Mutating a minibinder against an archaeal S18 acetyltransferase

A tyrosine stood out from a strand at the target site, with a histidine beside it and acidic and aromatic loops nearby. The target was ribosomal protein S18-alanine N-acetyltransferase from a Candidatus Bathyarchaeota archaeon, and the binder was a 78-residue helical minibinder. Nothing was measured in the lab: every structure and outcome was computed.

Target sequence: MEFRIRRATFEDLNSLVEIEAECFTDEAFTKNQLEYCLKSSDFVSLVALVDEKIVGFIIGSIEILGNETAGHVYTLDIMKEYRKKGFGGKLLDSFESILVEKGVRTVYLEVRVDNIPARRLYSKHGYRPFKTLKDYYEPKVDAVMLRKFLRP

Starting binder: METADAQIEKLKRVAKNYEELSNLANEVGREFFAAVSEAKAEYGADSPEAKELRAQLRWFRKMVNELEELVYLAEKAQ

The predicted pose of the binder on its target:
């Protein structure tokens, strides 16, 4: 099996919609929202491929204010049958490398406090909690914000 | 750079404007959340109406967090 990562294109949109719906059933980003990310130069979108099949993706934005920069992961998705193979970590590493090349110094994201597998993945990759968002997803469903400082 | 003081003042102005927008965005977010709750009650939690509003709320929350982080970045640039 051959694994690779590349930039997402508009031709990937329907695959991204399907994977997003599998990963975020009742709060999945819409087709229009995903399309916006693919069109905007403020976003970095990468797909993971196994034998040329898209099995996961990451989408994040770049924010620049003066000489301060930050990346913001919007979603990191892996098809259920391809989980626990390190593909999520590889997508995250590739995303961070692109951000470093663009001069981005930090990356942050939000994750449910009860999503232990995702929190472990991010912790393993150097992300640390820095803020709690009460009732972020629903009443009594909090998020934790995680941040990593990127090295050039 | 000789304009370091000018850059700092510019960033302070940007930070204040972003803070005002962030406060308004949080008020709009609360209204968005109420609309999700109403759609769930009227149409059901699994309805297309409720799912669409949840997707919009999720997107909106990303934008609010970006505004808040821009305020933070502007304050740290001082």
């Amino acid at each position: 099996m051959e694994f690779r990562i590349r930039r997402a294109t508009f031709e990937d949109l329907n695959s991204l919609v399907e994977i997003e719906a599998e990963c975020f059933t009742d709060e999945a980003f819409t087709k229009n929202q995903l399309e916006y990310c693919l069109k905007s130069s403020d976003f970095v979108s990468l797909v993971a491929l196994v034998d040329e099949k898209i099995v996961g993706f990451i989408i994040g934005s770049i924010e620049i204010l003066g000489n301060e920069t930050a990346g913001h992961v919007y979603t990191l998705d892996i098809m259920k049958e391809y989980r626990k193979k390190g593909f999520g970590g590889k997508l995250l590493d590739s995303f961070e490398s692109i951000l470093v090349e663009k001069g981005v110094r930090t990356v942050y994201l939000e994750v449910r406090v009860d999503n232990i597998p995702a929190r472990r993945l991010y912790s393993k990759h150097g992300y640390r909690p820095f803020k709690t968002l009460k009732d972020y997803y629903e009443p009594k469903v909090d998020a934790v914000m995680l941040r990593k400082f990127l090295r050039p | 750079m000789e304009t370091a003081d000018a850059q700092i003042e510019k960033l302070k102005r940007v930070a204040k404007n972003y803070e005002e927008l962030s406060n308004l965005a949080n008020e709009v977010g609360r209204e968005f959340f109420a609309a999700v709750s109403e759609a769930k009650a009227e149409y059901g939690a699994d309805s297309p109406e409720a799912k669409e509003l949840r997707a919009q709320l999720r997107w909106f929350r990303k934008m609010v967090n970006e505004l808040e982080e821009l305020v933070y970045l502007a304050e740290k640039a001082q």

The binder's third helix lay across target Tyr74 and His72. Each mutant was made from the best binder so far, called the parent, and compared with it. Mutations were carried forward only where stated.

Mutant 1. K51E and N65V changed two residues in helix 3. Lys51 had rested against target Asp26, while Asn65 had hydrogen-bonded to target Glu110 and Tyr136. Compared with the parent, the pair was predicted to reduce affinity. Glu51 made no lasting contact, and Val65 sat among target His72, Tyr108, Glu110, Tyr136 and Met145 without hydrogen bonds. Either those missing bonds or the new negative charge near target Asp26 could have been responsible.

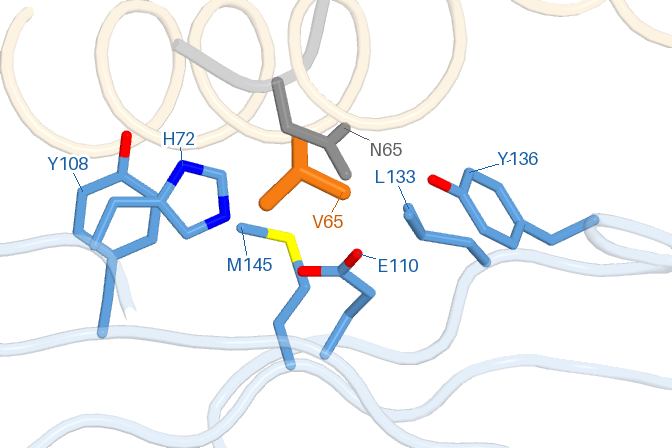
N65V near target Glu110, Tyr136 and Met145, with the old side chain gray, the new one orange and target residues blue. Throughout, dashed lines are the polar contacts of just the one model drawn; the description keeps to bonds found in a majority of the models.

Mutant 2. M63K replaced a helix 3 methionine that had no consistent target contact. The prediction placed it above the parent, and it became the new parent. Lys63 hydrogen-bonded to target Tyr74, and binder Arg61 gained a hydrogen bond to the backbone of target Asp135. A long, positively charged donor may have suited this acidic site.

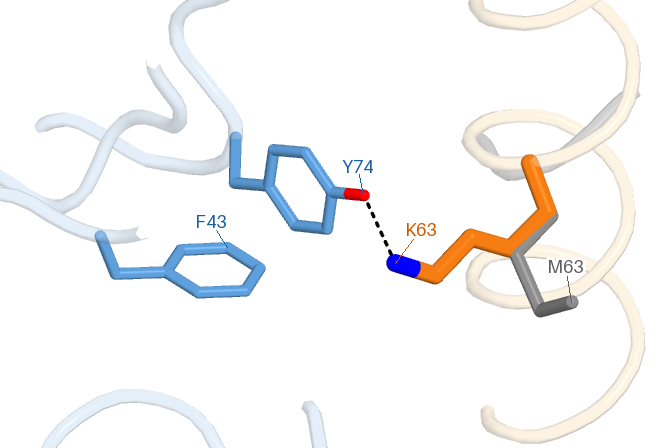
M63K with target Phe43 and Tyr74.

Mutant 3. A4G and E52A altered Ala4, in helix 1 and off the interface, and Glu52, in helix 3 and just grazing target Thr30. Taken together, they appeared to disfavor modelled binding. Neither new residue engaged the target, and binder Phe33 and Arg61 lost their contacts with target Asp135. Glycine may have loosened its helix, but the two effects were not separated.

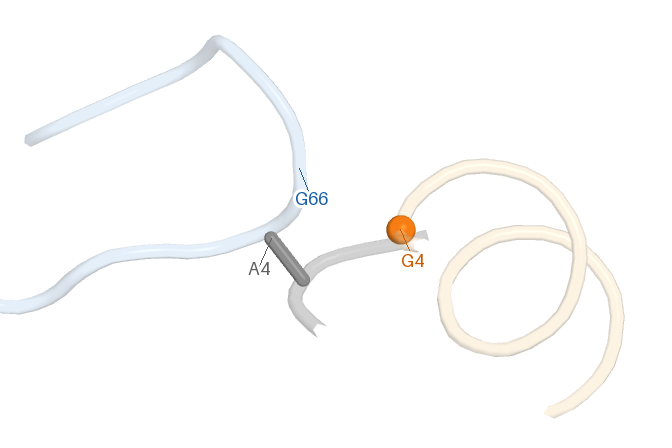
A4G with target Gly66, the old binder overlaid on the new pose.

Mutant 4. A4S and R58H paired the noncontacting Ala4 with a well-connected helix 3 residue. Arg58 had formed a salt bridge with target Glu20, hydrogen-bonded to Thr75 and the Glu27 backbone, and lain against Phe24 and Phe29. For this pair, predicted binding got worse. His58 kept only target Glu27 and Phe29, and Ser4 found no partner. Histidine probably lacked the reach and charge to replace arginine, though A4S may also have contributed.

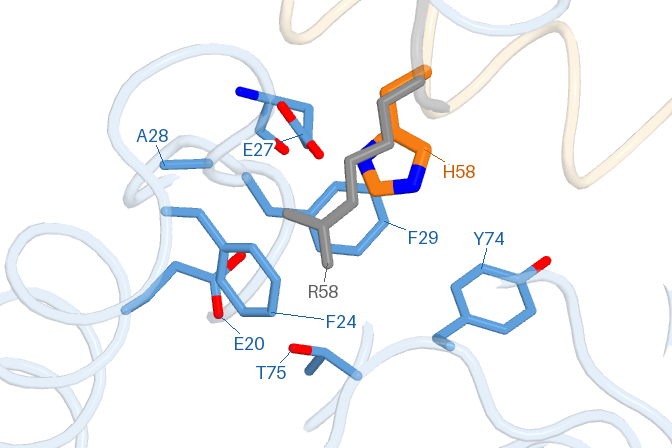
R58H with target Glu20, Phe24, Glu27, Phe29 and Thr75.

Mutant 5. L57A and K62E both fell in helix 3. Leu57 had brushed target Tyr136 and Tyr137. Lys62 had lain against target Phe29, His72 and Tyr74, bonded to the Val73 and Tyr74 backbone, and formed a salt bridge with Glu110. The computed verdict was strongly destabilizing for binding. No reliable pose emerged. A carboxylate facing target Glu110 and backbone carbonyls would plausibly be repelled, although K62E was not tested alone.

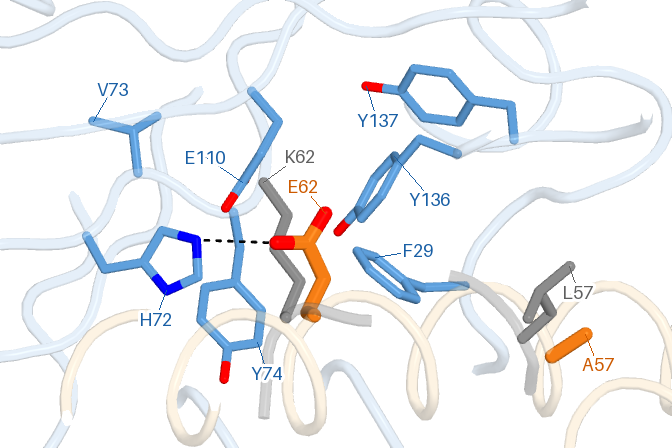
K62E and L57A with target His72, Tyr74, Glu110, Tyr136 and Tyr137.

Mutant 6. E52M replaced the glutamate at the edge of target Thr30. Relative to the parent, it was predicted to lower affinity. Met52 touched that threonine just as lightly, and binder Arg61 lost its bond to target Asp135. The local contacts offered no clear cause.

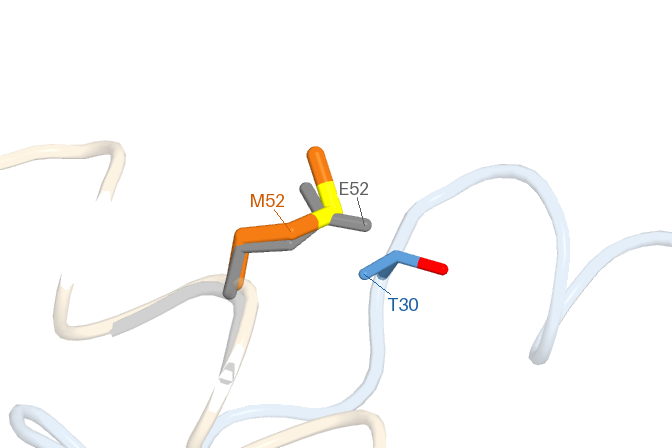
E52M with target Thr30.

Mutant 7. E52G and A55Y changed the same glutamate and Ala55, a helical turn away, which had made a backbone hydrogen bond with target Gln33. Modelling placed the mutant far below the parent. The binder could not be positioned with confidence. Tyrosine may have been too large for the space, and glycine may have weakened the helix.

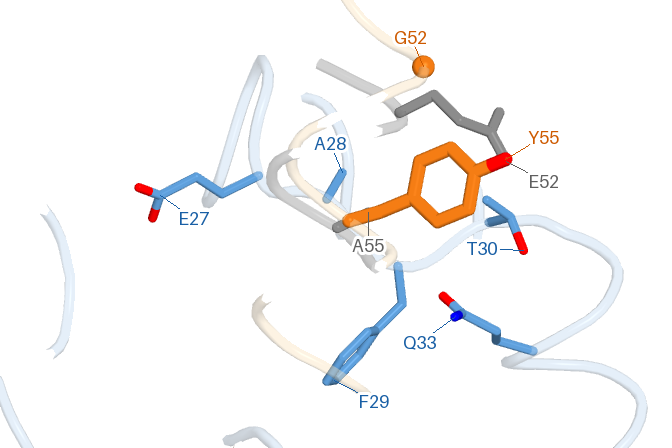
A55Y and E52G with target Phe29, Thr30 and Gln33.

Mutant 8. K63Q replaced the lysine that hydrogen-bonded to target Tyr74. Taken on its own, it appeared to disfavor predicted binding. Gln63 kept that bond, but binder Glu66 lost its bonds to target Ser61 and His72, as did binder Arg61 to target Asp135. Lysine's advantage therefore seemed to involve charge or length beyond the hydrogen bond itself.

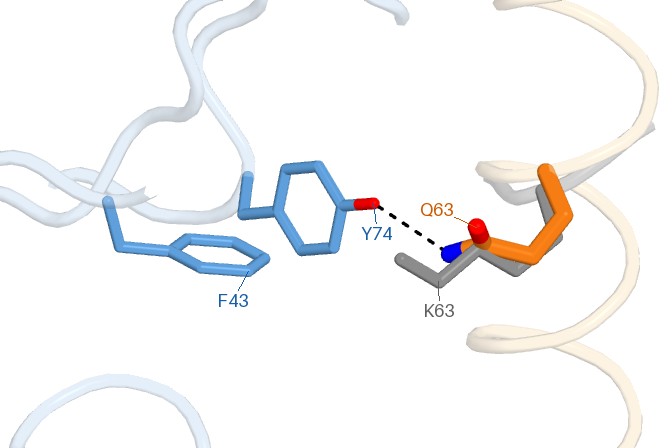
K63Q with target Phe43 and Tyr74.

Mutant 9. K62P replaced the lysine that linked target Glu110 with the Val73 and Tyr74 backbone. Here, expected binding got much worse. There was no trustworthy pose to inspect. Proline, like glutamate, removed the positive amine, and it probably distorted helix 3 as well.

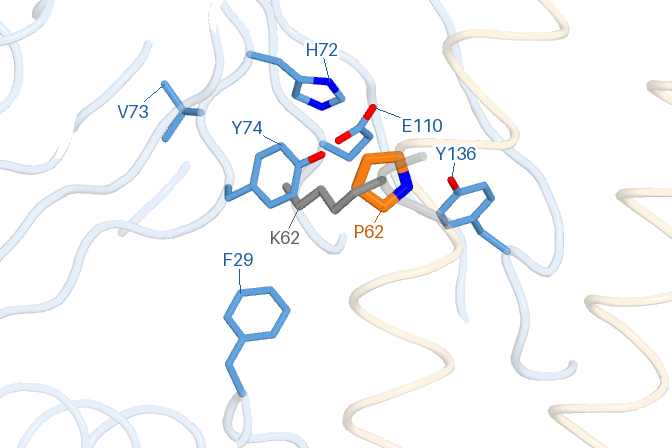
K62P with target His72, Val73, Tyr74 and Glu110.

Mutant 10. E52L and A55L put leucines at the positions beside target Thr30 and Gln33. The predicted verdict was heavily destabilizing for binding. Neither leucine held a target contact, and the backbone bond to target Gln33 disappeared, along with contacts to target Asp135. Bulk at binder position 55 may have kept the helix from seating closely, though position 52 could have shared the blame.

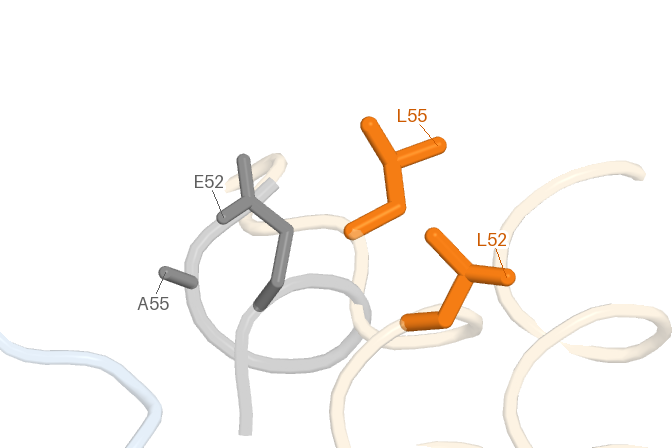
A55L and E52L, the old binder overlaid on the new pose, with no target residue near enough to draw.

Mutant 11. A4T changed the helix 1 alanine that lay clear of the target. It was predicted to bind less tightly than the parent. Thr4 also made no contact, while binder Phe33 and Arg61 let go of target Asp135. How that distant effect arose was unclear.

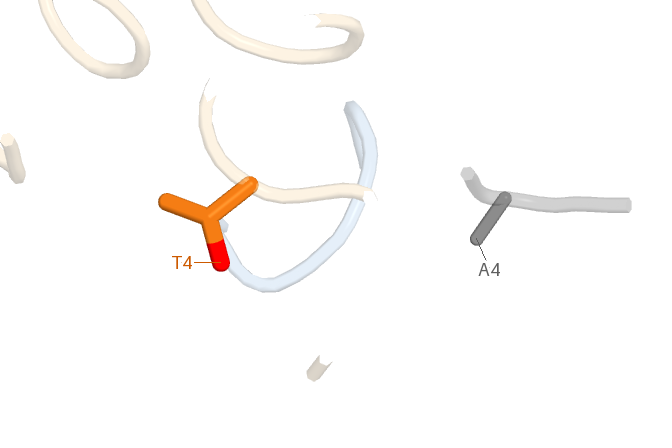
A4T, the old binder overlaid on the new pose, with no target residue in drawing range.

Mutant 12. A74I enlarged an alanine late in helix 3 that had skimmed target Leu65 and Glu68. The calculation ranked it below the parent. Ile74 settled against target Leu65, but binder Arg61 again lost its bond to target Asp135. The added packing may have come at the cost of a shift elsewhere.

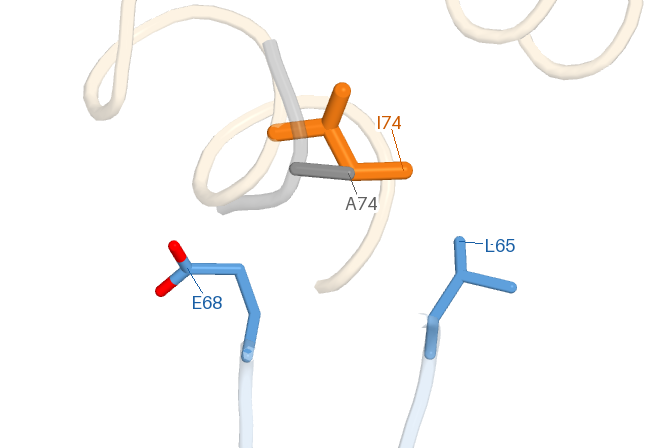
A74I with target Leu65 and Glu68.

Mutant 13. A55H changed only the alanine that was backbone-bonded to target Gln33. By itself, it appeared to disfavor modelled binding severely. No dependable pose was found. Together with the tyrosine and leucine mutants, this suggested that binder position 55 had little room for a larger side chain.

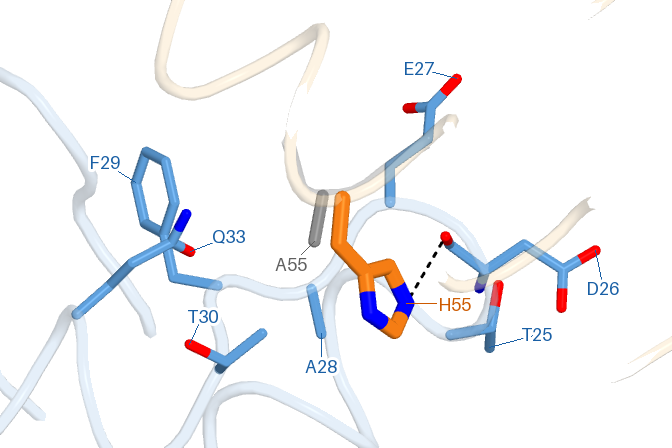
A55H with the target loop from Thr25 to Thr30, and Gln33.

Mutant 14. I8H replaced a helix 1 isoleucine with no persistent target contact. In this case, predicted binding stayed about where it was, and the parent was retained. His8 likewise stayed off the target, which probably explained the tolerance.

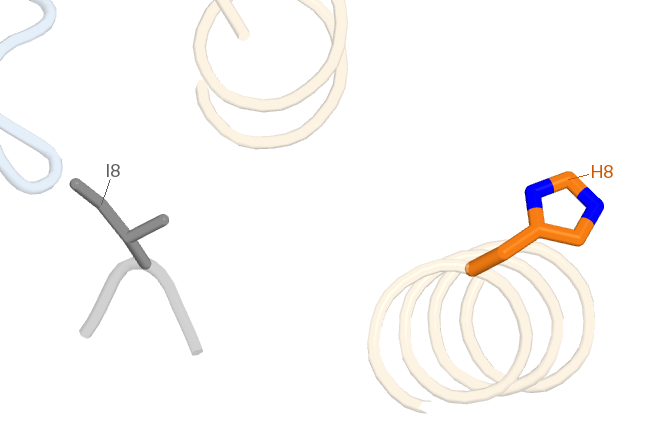
I8H, the old binder overlaid on the new pose, with no target residue close enough to show.

Mutant 15. Q56E and L73E added two acids to helix 3. Gln56 had only grazed target Gln33 in the parent, and Leu73 had leaned on target Glu68. The computed verdict was strongly stabilizing for binding, and both mutations joined M63K in the new parent. Glu56 still grazed target Gln33, and Glu73 had no regular partner. Binder Lys63 lost its bond to target Tyr74, and binder Lys62 its contact with target Phe29. These contacts did not explain the gain, and neither mutation could be credited alone.

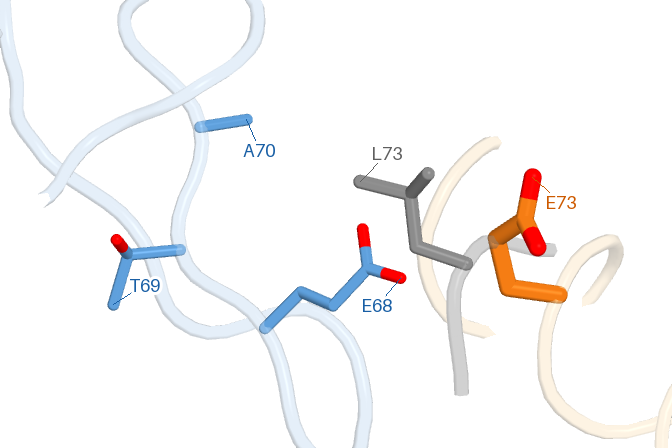
L73E with target Glu68, Thr69 and Ala70.

Mutant 16. R54K and N65D altered two polar contacts on helix 3. Arg54 had formed salt bridges with target Glu27 and Glu138, and Asn65 had bonded to target Glu110 and Tyr136. Compared with the parent, the pair was predicted to reduce affinity sharply. Lys54 bridged only to target Asp26, while Asp65 kept the bond to target Tyr136 but set its charge beside Glu110. Both the lost link between two target loops and the repulsion between acids were plausible causes.

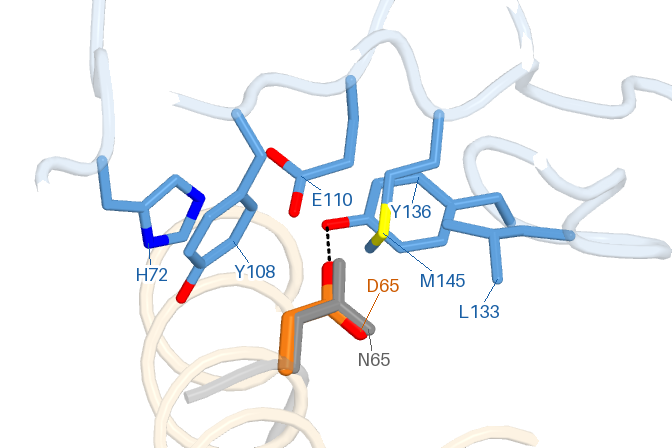
N65D with target Glu110, Tyr136 and Met145.

Mutant 17. R54F and E69Q replaced that bridging arginine and a helix 3 glutamate resting on target Leu65. The prediction put the mutant far below the parent. Phe54 lay against target Asp26 and Glu27 without salt bridges, and Gln69 added contacts with target Tyr108, Phe130 and Met145. The extra packing apparently could not make up for lost charge pairing, though neither mutation was isolated.

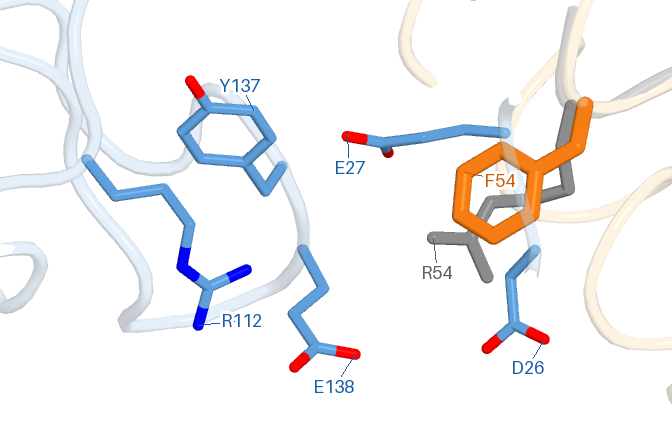
R54F with target Asp26, Glu27, Arg112 and Glu138.

Mutant 18. R61P and E66D changed the middle of helix 3. Arg61 had bonded to the backbone of target Asp135 and Tyr136, and Glu66 to target Ser61, His72 and Tyr74. Taken together, they appeared to disfavor computed binding greatly. The pose was too uncertain to interpret. Proline may have disrupted the helix, and aspartate may have been too short to reach glutamate's partners.

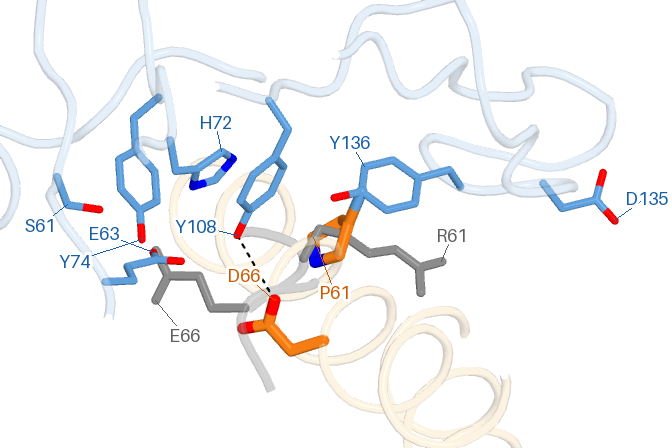
E66D and R61P with target Ser61, His72, Tyr74, Asp135 and Tyr136.

Mutant 19. A55V and L57F enlarged the alanine beside target Gln33 and the leucine that brushed target Tyr137. With this pair, predicted binding got far worse. No convincing placement emerged. Crowding at binder position 55 again fitted the result, although the phenylalanine could have contributed.

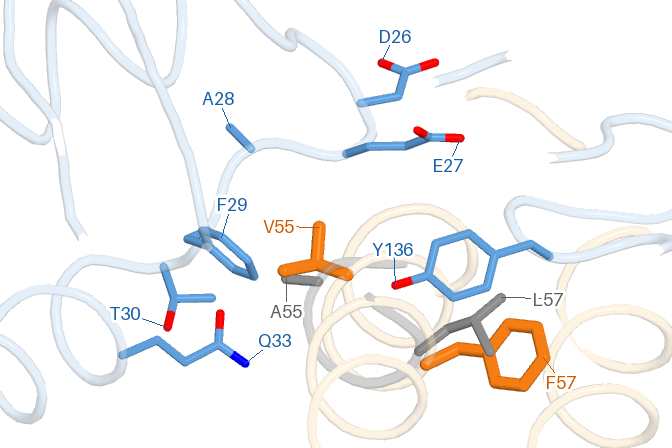
A55V and L57F with target Phe29, Gln33 and Tyr136.

The best design was mutant 15, carrying Q56E, M63K and L73E. It was predicted to bind far better than the starting binder, and its interface was modelled with confidence.

Final binder: METADAQIEKLKRVAKNYEELSNLANEVGREFFAAVSEAKAEYGADSPEAKELRAELRWFRKKVNELEELVYEAEKAQ

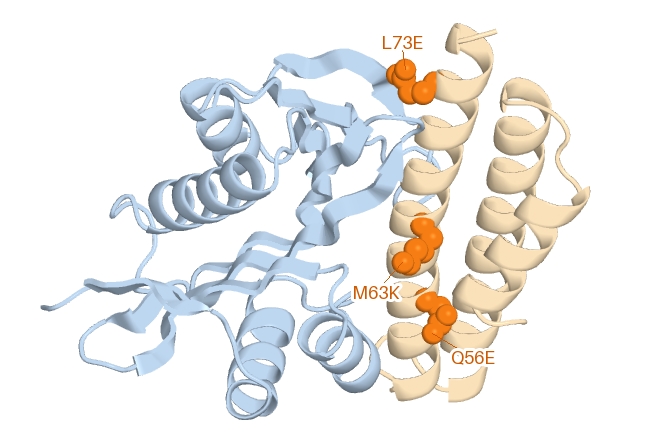
The final complex, with the target pale blue, the binder pale orange and side chains that differ from the start as orange spheres.

The predictions favored a helix that offered long, positive side chains to the target's acids and exposed backbone. Binder Arg54 spanned target Glu27 and Glu138, binder Arg58 reached target Glu20, and binder Lys62 paired with target Glu110. Binder Arg61 held the backbone of target Asp135, a bond missing from many lower-ranked mutants. The models also favored a neutral hydrogen-bonding amide at binder position 65, facing target Glu110 and Tyr136, and retained a glutamate at 66 that reached target Ser61, His72 and Tyr74. Binder Trp59 covered target Phe29, Tyr36, Cys37 and Tyr74, but was never varied.

Around this core, the predictions preferred a small alanine at binder position 55, lysine over methionine or glutamine at 63, and glutamates at 56 and 73 as a pair. They disfavored mutants with bulk at 55, proline in helix 3, acids at 62 or 65, or shorter replacements for the interface arginines, although much of that evidence came from double mutants. Every mutant that altered binder Ala4 or Glu52 also ranked lower, and added hydrophobic contact at the edge of the site brought no predicted gain.